Client: The target is Putative redox-active disulfide protein 2, from bacteria.

Its sequence is: MLFKKKARCNGASEQGESKIEEKGIYVLGSGCAKCNSLEENVKEALACLNIKEEVKHIRDFTLIAAMGVMTTPALVIDNKVVSYGKVLTTDECVQLIKNSRG

The starting nanobody, numbered sequentially along the chain rather than by an antibody scheme, is: DVQLVESGGGLVQPGGSLRLSCAASGFTESIRAMGWFRQAPGKEREFIGAINAGGGSTYYEVSEKGRFTISRDNSKNTLYLQMNSLRPEDTAVYYCAALAALSDGTLENYWGQGTLVTVSS

Predicted starting complex, target first:
Amino acid sequence: MLFKKKARCNGASEQGESKIEEKGIYVLGSGCAKCNSLEENVKEALACLNIKEEVKHIRDFTLIAAMGVMTTPALVIDNKVVSYGKVLTTDECVQLIKNSRG
Amino acid sequence: DVQLVESGGGLVQPGGSLRLSCAASGFTESIRAMGWFRQAPGKEREFIGAINAGGGSTYYEVSEKGRFTISRDNSKNTLYLQMNSLRPEDTAVYYCAALAALSDGTLENYWGQGTLVTVSS
Repeated sequence: MLFKKKARCNGASEQGESKIEEKGIYVLGSGCAKCNSLEENVKEALACLNIKEEVKHIRDFTLIAAMGVMTTPALVIDNKVVSYGKVLTTDECVQLIKNSRG
Repeated sequence: DVQLVESGGGLVQPGGSLRLSCAASGFTESIRAMGWFRQAPGKEREFIGAINAGGGSTYYEVSEKGRFTISRDNSKNTLYLQMNSLRPEDTAVYYCAALAALSDGTLENYWGQGTLVTVSS
């Protein structure tokens, strides 16, 4: 899992997992207006697809840095960055989720 | 102009140590985190670790298991990577990255040119 808080804090913690063990749907960003809009559109897309899955909004700067994305907001589905630097429409989110899960 | 300049790479024997530096300059945006990545020949780029701009929180990839330590000199905007007990598998180009906040609150990741570390007898 890429977004778990398995980071060492002040040198105390250890990460035992890679970017693959914690599949899910994640929005990366500081919590800005664009980030929140993307999150809403992803939730709407999941509703359209009848998928009951939580969207996790990752704001931890070291975790975002670890993903190596060029810009935020970014969307990660099942350990793969599928979009960055834009607010996807609900329809675009539906397509990306279907492509990643189908 | 925004720049990240890595230095300190070179040839080192197995079991040796090396300290990499990354000097950040020209940032008008607020740096939120800095980190190290590496890319061995023919491999995908690999995350090593990152440190929050406040210096209180670090996050490391498990595979390093304490051989590598990241630190930052806030007064000089300089990031360091101390690498100990080096192995031939650590041979790679090492990249510094900085995650900065833009005025609209979005984050942008900036990269250095990389510095080559070769671990060989």

Consultant: All structures and binding outcomes here are computed predictions, not measurements.

Client: The first step is N109M, in CDR3. The binder's Asn109 rests against the target's Met70, shares a backbone hydrogen bond with it, and also hydrogen-bonds to the backbone of Val69. Suppose I claim the variant binds better. Do you agree?

Consultant: I agree, it is predicted to bind better. Met109 gives up the bond to target Val69, keeps both interactions with Met70, and reaches Ala65. A flexible, nonpolar side chain probably suits this greasy patch better than an amide does. This variant becomes the reference, the best design so far, on which further mutations are made.

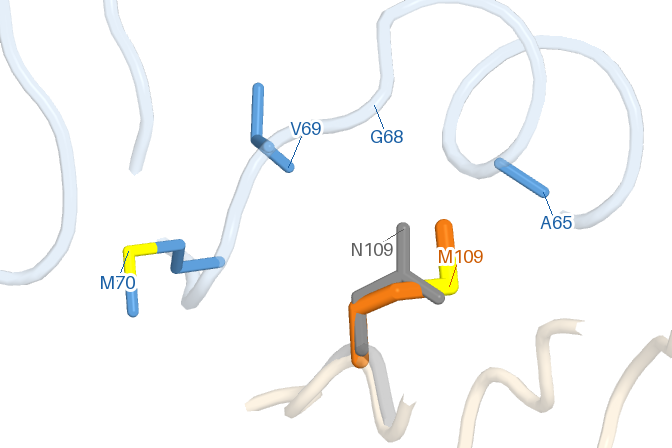
N109M beside target Ala65, Val69 and Met70, with the old side chain in gray, the new one in orange and target residues in blue. The close-ups each come from a single predicted structure, whose polar contacts are dashed; the description keeps to bonds found in a majority of the models.

Client: The binder's Asn52, in CDR2, grazes target Phe61 and Thr62, while its Glu108, in CDR3, lies against target Thr71. What does N52D+E108K do to affinity?

Consultant: It raises predicted affinity, and both mutations join the reference. Asp52 only brushes target Thr62, and Lys108 still lies against Thr71, so the contacts don't explain the gain. The rearranged charges may help, but neither mutation can be credited alone.

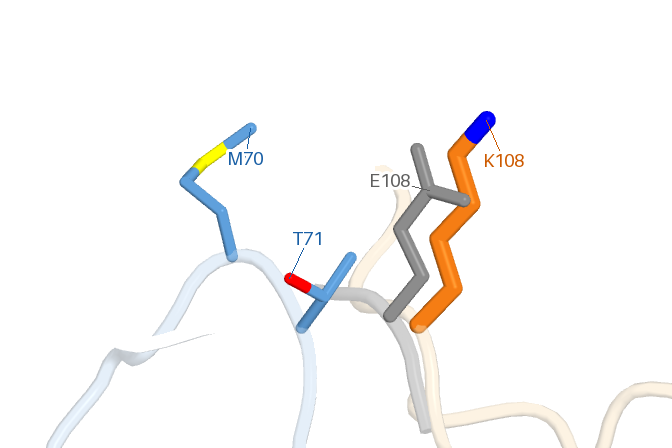
E108K beside target Met70 and Thr71.

Client: Leu107 in CDR3 nestles among target Ser30, Phe61, Ile64 and Thr72, and its backbone hydrogen-bonds to Thr72. Is there any binding benefit from L107F?

Consultant: None. It is a large predicted liability. Phe107 keeps the same neighbors and backbone bonds, so no lost contact accounts for it. My inference is that a rigid, bulky ring fits poorly in a space that accommodates leucine.

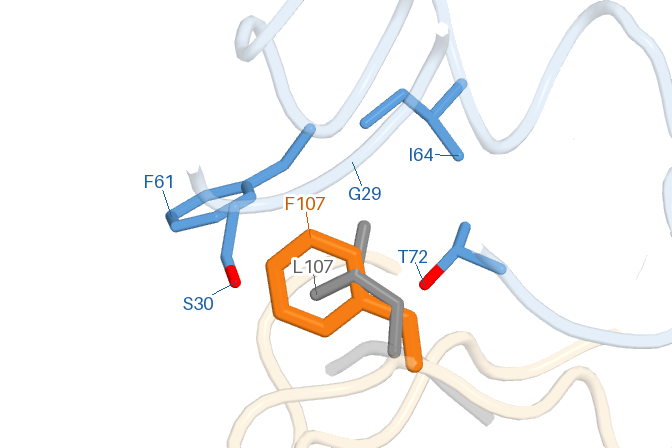
L107F among target Ser30, Phe61, Ile64 and Thr72.

Client: Ser57 in CDR2 hardly reaches target Thr62, and Thr106 in CDR3 leans on target Lys34 and Thr72. Relative to the reference, is S57T+T106G tighter or looser?

Consultant: Looser, by prediction. Thr57 stays at the fringe of target Thr62, while Gly106 only skims Cys32 and Thr72. The lost packing at binder position 106 is the likelier cause, though this pair doesn't separate the two.

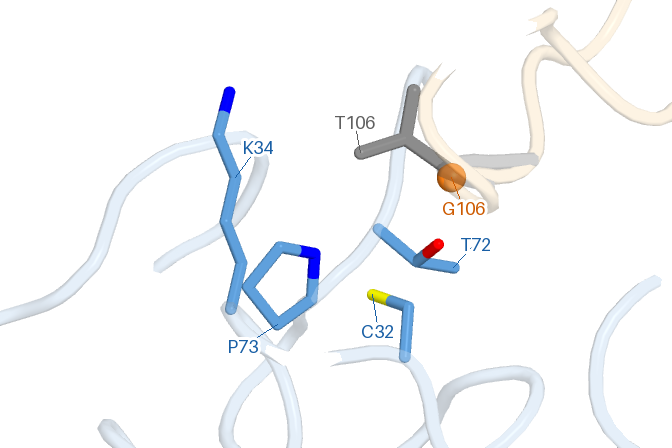
T106G near target Cys32, Lys34 and Thr72.

Client: T106S+K108E changes that same threonine and returns the binder's Lys108, against target Thr71, to glutamate. Would you agree that this makes a better binder?

Consultant: I disagree; it is predicted to bind worse. Ser106 keeps a hydroxyl but lacks threonine's methyl group, and makes only faint contact with target Cys32 and Thr72. Glu108 still meets target Thr71. Thinner packing, the charge reversal or both could be responsible.

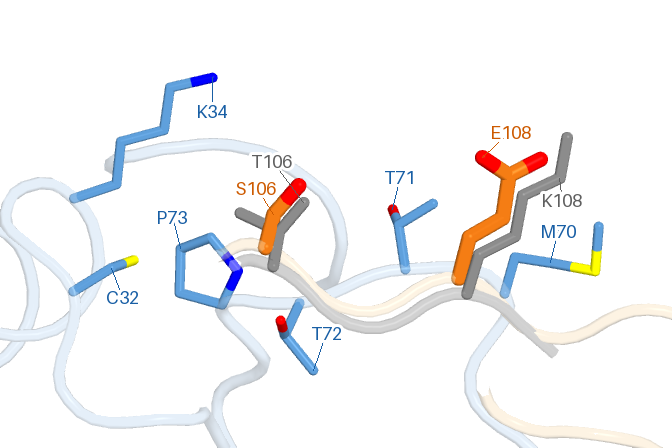
T106S+K108E near target Cys32, Lys34, Thr71 and Thr72.

Client: Ala33 in CDR1 sits against the target's Phe61. How does A33Y affect affinity?

Consultant: It lowers predicted affinity sharply. No reliable binding pose emerges, so there are no new contacts to describe. Alanine probably lies so close to the target helix that a tyrosine ring has nowhere to go.

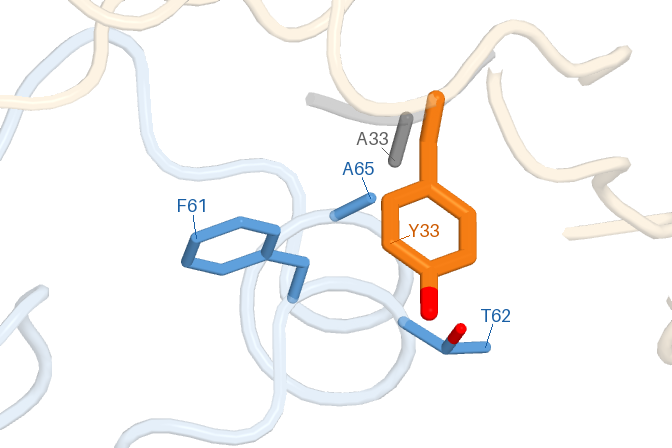
A33Y with target Phe61, Thr62 and Ala65.

Client: Glu29 in CDR1 has no consistent contact with the target, and Ala50 in CDR2 touches target Thr62. Does E29S+A50T bring any benefit?

Consultant: Yes, a predicted benefit, and both mutations enter the reference. Thr50 hydrogen-bonds to the backbone of target Thr62 and fits against Thr62, Ala65 and Ala66. The binder's Met109 also picks up target Gly68. Threonine offers this helix both a hydroxyl and a methyl group, which could explain the gain. Ser29 still has no steady partner, but its contribution can't be excluded.

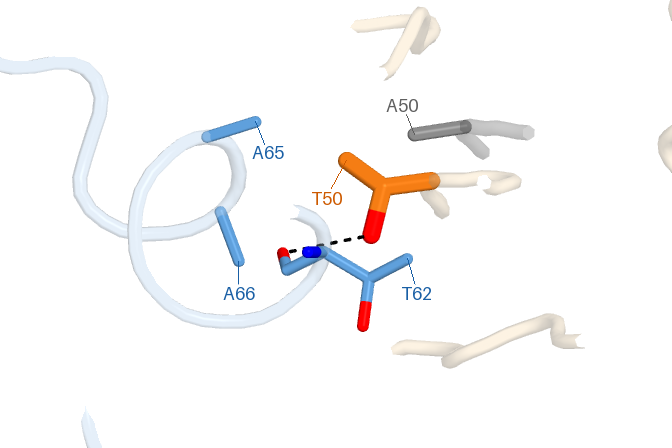
A50T beside target Thr62, Ala65 and Ala66.

Client: The binder's Met109 now contacts target Ala65, Gly68 and Met70. Does M109I bind more tightly or more loosely than the reference?

Consultant: More loosely, as modelled. Ile109 retains target Gly68 and Met70, including the backbone bond, but loses Ala65. Elsewhere, the binder's Glu61 gains contact with target Lys4. Isoleucine is shorter and branches next to the backbone, so it may lack the reach this patch needs.

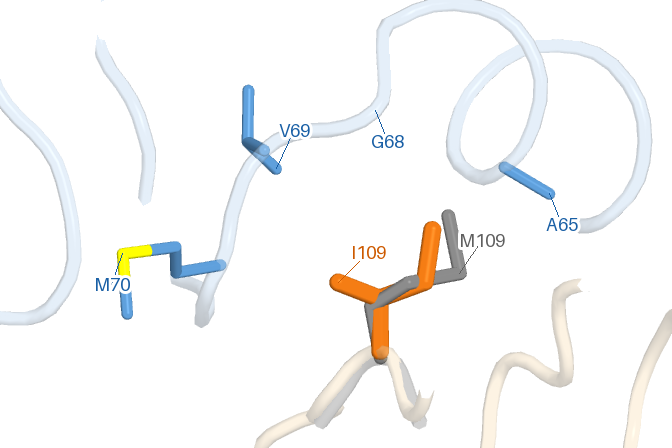
M109I beside target Ala65, Gly68 and Met70.

Client: T50A+M109L replaces that methionine along with the binder's Thr50, which meets target Thr62, Ala65 and Ala66. If I call it a better binder, do you agree?

Consultant: I disagree; predicted binding is about equal, so the reference stays. Ala50 loses the hydrogen bond and touches only target Thr62, which the binder's Ala33 now meets too. Leu109 keeps the backbone bond and covers target Ala65, Gly68, Val69 and Met70. Leucine may be offsetting a loss at position 50, or both mutations may matter little.

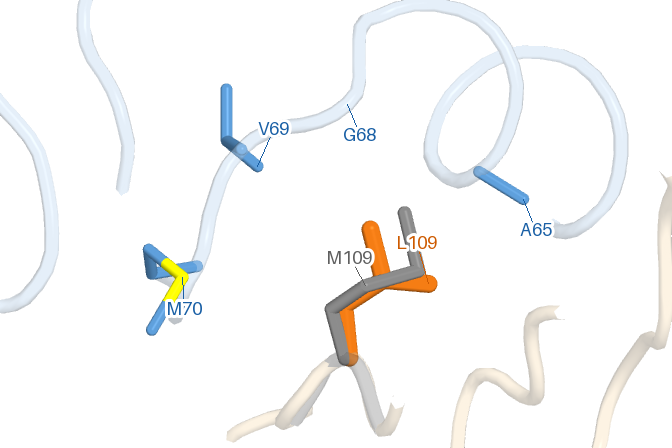
M109L beside target Ala65, Gly68, Val69 and Met70.

Client: Leu99 in CDR3 presses against Phe61, Ile64 and Ala65 on the target helix. What happens to affinity with L99K?

Consultant: Predicted affinity falls steeply, and the complex has no dependable pose. The likely trouble is that lysine brings a charge onto a nonpolar surface, where it would have to shed water with little in return.

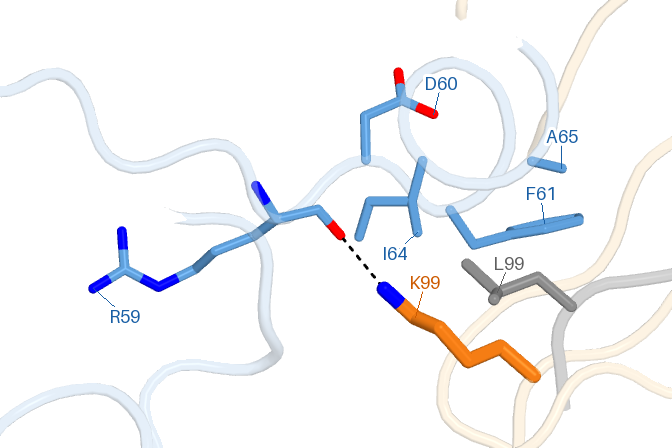
L99K with target Phe61, Ile64 and Ala65.

Client: In the current reference, the binder's Thr106 rests on target Thr72. Is anything gained from T106G alone?

Consultant: Nothing. It is a predicted liability. Gly106 scarcely reaches target Thr72, and this time no second mutation shares the blame. Removing the side chain probably costs packing and may leave the loop floppier.

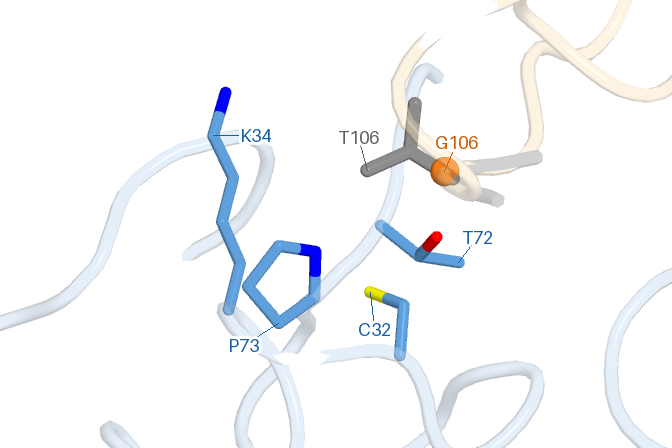
T106G with target Lys34, Thr72 and Pro73.

Client: T106G+K108Y changes the binder residues that lie on target Thr72 and Thr71, respectively. Is it tighter or looser than the reference?

Consultant: Much looser, according to the prediction. Gly106 again only grazes target Thr72, while Tyr108 maintains contact with Thr71. The drop exceeds that for T106G alone, suggesting that losing lysine's charge or adding a ring hurts in this setting. The contacts don't say which.

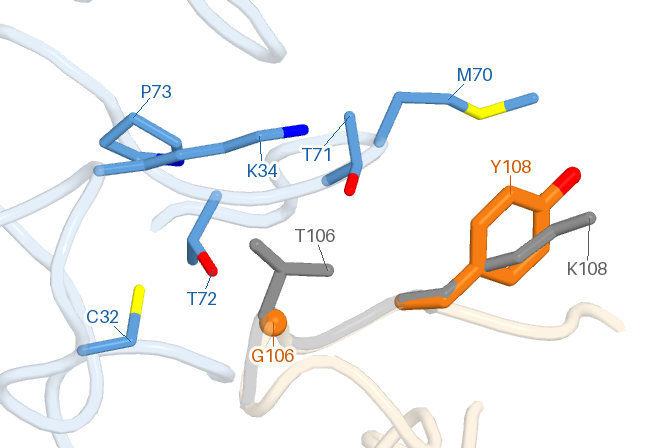
T106G+K108Y near target Lys34, Met70, Thr71 and Thr72.

Client: Tyr59 in CDR2 lies on target Leu63 and Ala66, and the binder's Leu99 on target Phe61, Ile64 and Ala65. Say I claim Y59F+L99D binds better. Agree or disagree?

Consultant: Disagree; it is predicted to bind far worse, and in a different pose. Phe59 now meets target Ser30 and Phe61. Asp99 lies against target Met70 and Thr71, hydrogen-bonding to both backbones and to the threonine's side chain. I suspect the nonpolar helix face rejects the charge, though Y59F isn't tested separately. New hydrogen bonds need not mean a better interface.

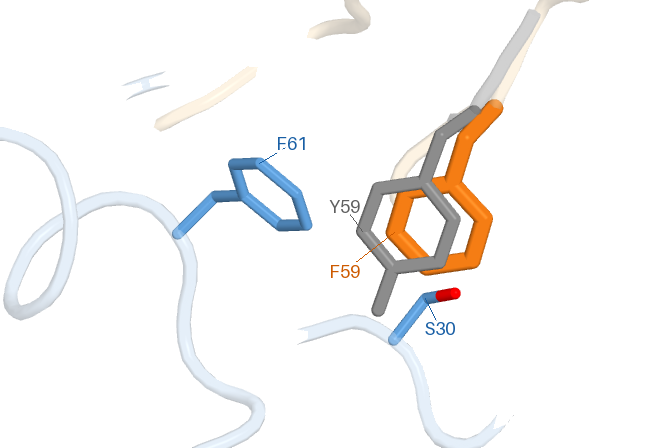
Y59F near target Ser30 and Phe61, with the old binder laid onto the new pose.

Client: Thr58 in CDR2 just brushes the target's Cys9 and Asn10. What does T58A do to affinity?

Consultant: Nothing meaningful; predicted affinity holds steady, and the reference keeps Thr58. Ala58 forms backbone-to-backbone hydrogen bonds with target Ala7 and Arg8. That stretch near the target's N-terminus may be too mobile for such bonds to add much.

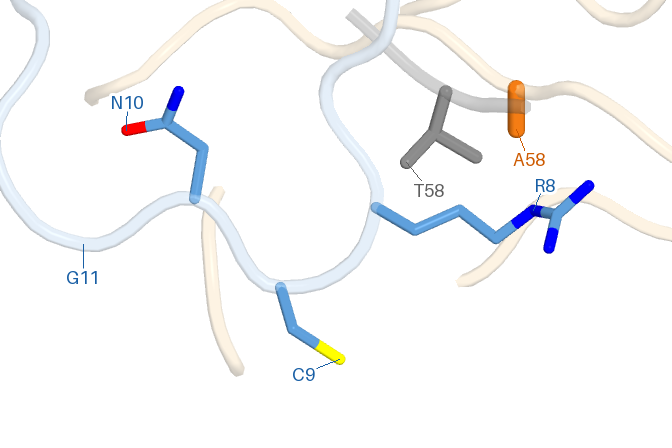
T58A near target Arg8, Cys9 and Asn10.

Client: The binder's Leu99 covers target Phe61, Ile64 and Ala65, and its Met109 covers target Ala65, Gly68 and Met70. Any benefit from L99E+M109N?

Consultant: None. It carries a heavy predicted penalty, and the pose changes. Glu99, like aspartate before it, ends up hydrogen-bonded to target Met70 and Thr71. Asn109 bonds to the backbone of target Ala65 and touches Gly68, but loses its backbone pairing with Met70. Making both positions polar plausibly undoes the hydrophobic center of the interface.

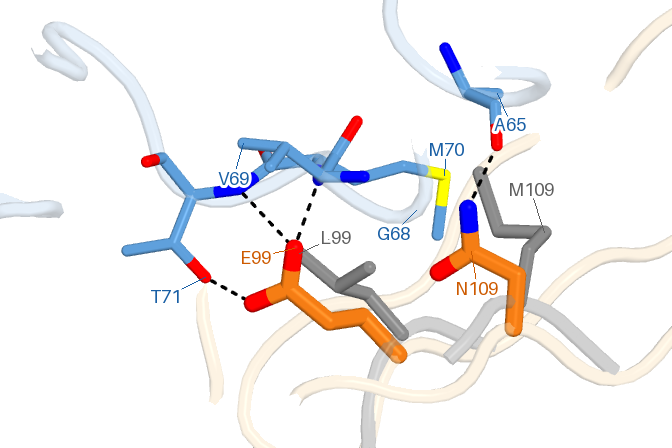
L99E+M109N near target Ala65, Gly68, Met70 and Thr71, with the old binder laid onto the new pose.

Client: The binder's Ala33 and Leu99 share target Phe61, with the leucine also on Ile64 and Ala65. Is A33L+L99V a tighter or a looser binder?

Consultant: Far looser in the prediction, with a shifted pose. Leu33 still touches target Phe61, but Val99 hardly reaches Ala65. The binder's Thr50 trades its packing and backbone bond at target Thr62 for a bond to that side chain. In the framework, Phe37 moves from target Gly68 to Ala65, and Phe47 gains target Ser18. Extra bulk at position 33 apparently can't replace what is removed at 99.

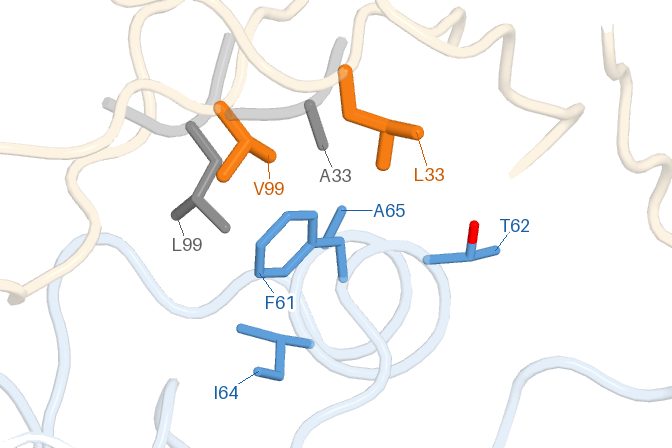
A33L+L99V beside target Phe61, Thr62, Ile64 and Ala65.

Client: Take L99V by itself, at that same patch of target Phe61, Ile64 and Ala65. Would you agree that it beats the reference?

Consultant: No; its computed binding is far worse. Val99 keeps target Ala65 but loses Phe61 and Ile64, and the binder's Thr50 loses target Ala66. Valine is nonpolar too, but being a carbon shorter, it seems unable to span the patch.

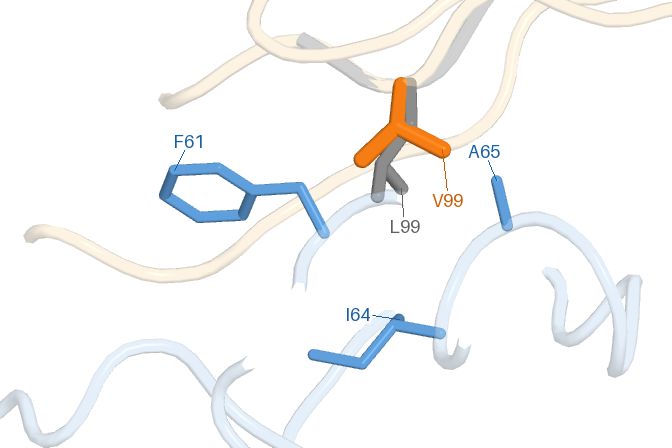
L99V beside target Phe61, Ile64 and Ala65.

Client: The binder's Ser57 makes only glancing contact with target Thr62. What does S57Q do to affinity?

Consultant: Predicted affinity is essentially unchanged, so Ser57 stays. Gln57 just skims target Asp60 and Thr62, probably remaining mostly in water at the rim of the interface.

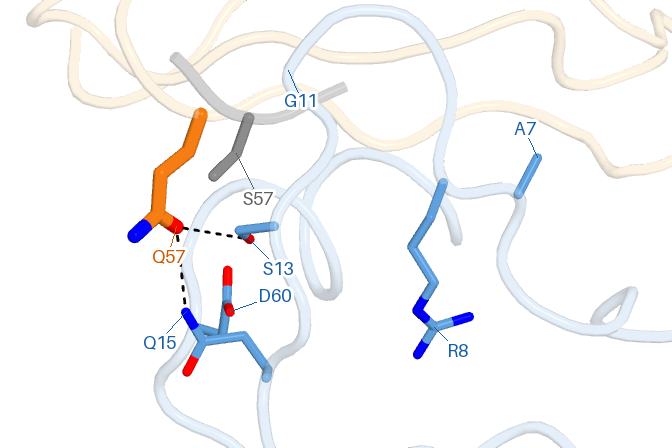
S57Q with target Arg8, Gln15 and Asp60.

Client: Which design ranks best overall?

Consultant: The one carrying E29S+A50T+N52D+E108K+M109 in place of the original Asn109. It is predicted to bind far better than the start, with a confidently modelled interface.

Its sequence is: DVQLVESGGGLVQPGGSLRLSCAASGFTSSIRAMGWFRQAPGKEREFIGTIDAGGGSTYYEVSEKGRFTISRDNSKNTLYLQMNSLRPEDTAVYYCAALAALSDGTLKMYWGQGTLVTVSS

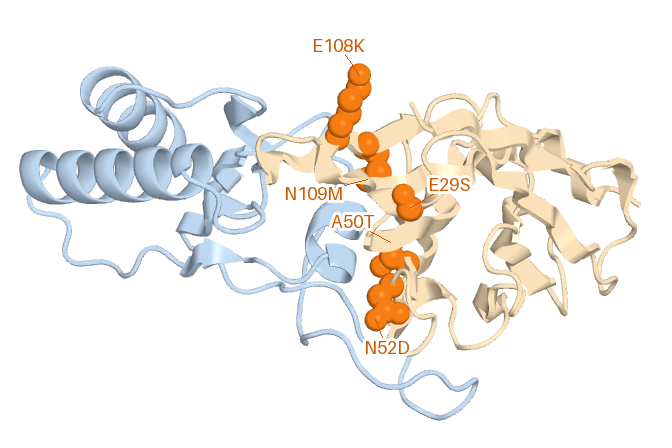
The whole final complex, with the target in pale blue, the binder in pale orange and side chains that differ from the start as orange spheres.

Client: So what does this target want from a binder?

Consultant: The predictions favor closely fitted nonpolar side chains against the target helix from Phe61 to Ala66 and the loop that follows. CDR3 supplies Leu99 and Leu107, where shape appears to count as much as greasiness, and Met109, which reaches target Ala65. Leucine may also serve at 109, though it appears only alongside another mutation. Backbone hydrogen bonds tie binder positions 107 and 109 to target Thr72 and Met70.

Around that center, they favor a small alanine at binder position 33 and threonine at 106. Thr50, Asp52 and Lys108 belong to favorable pairs, as does Ser29, so their individual worth is less certain. The binder's Phe37, Phe47 and Tyr59 gather around target Ala66, its Arg32 lies on target Phe61, and its Asp104 forms a salt bridge with target Lys34, but no step isolates their roles.

The predictions argue against a charge or a shorter side chain at binder position 99, an aromatic ring at 33 or 107, glycine at 106, and asparagine or isoleucine at 109. The single mutations at rim positions 57 and 58 make little predicted difference.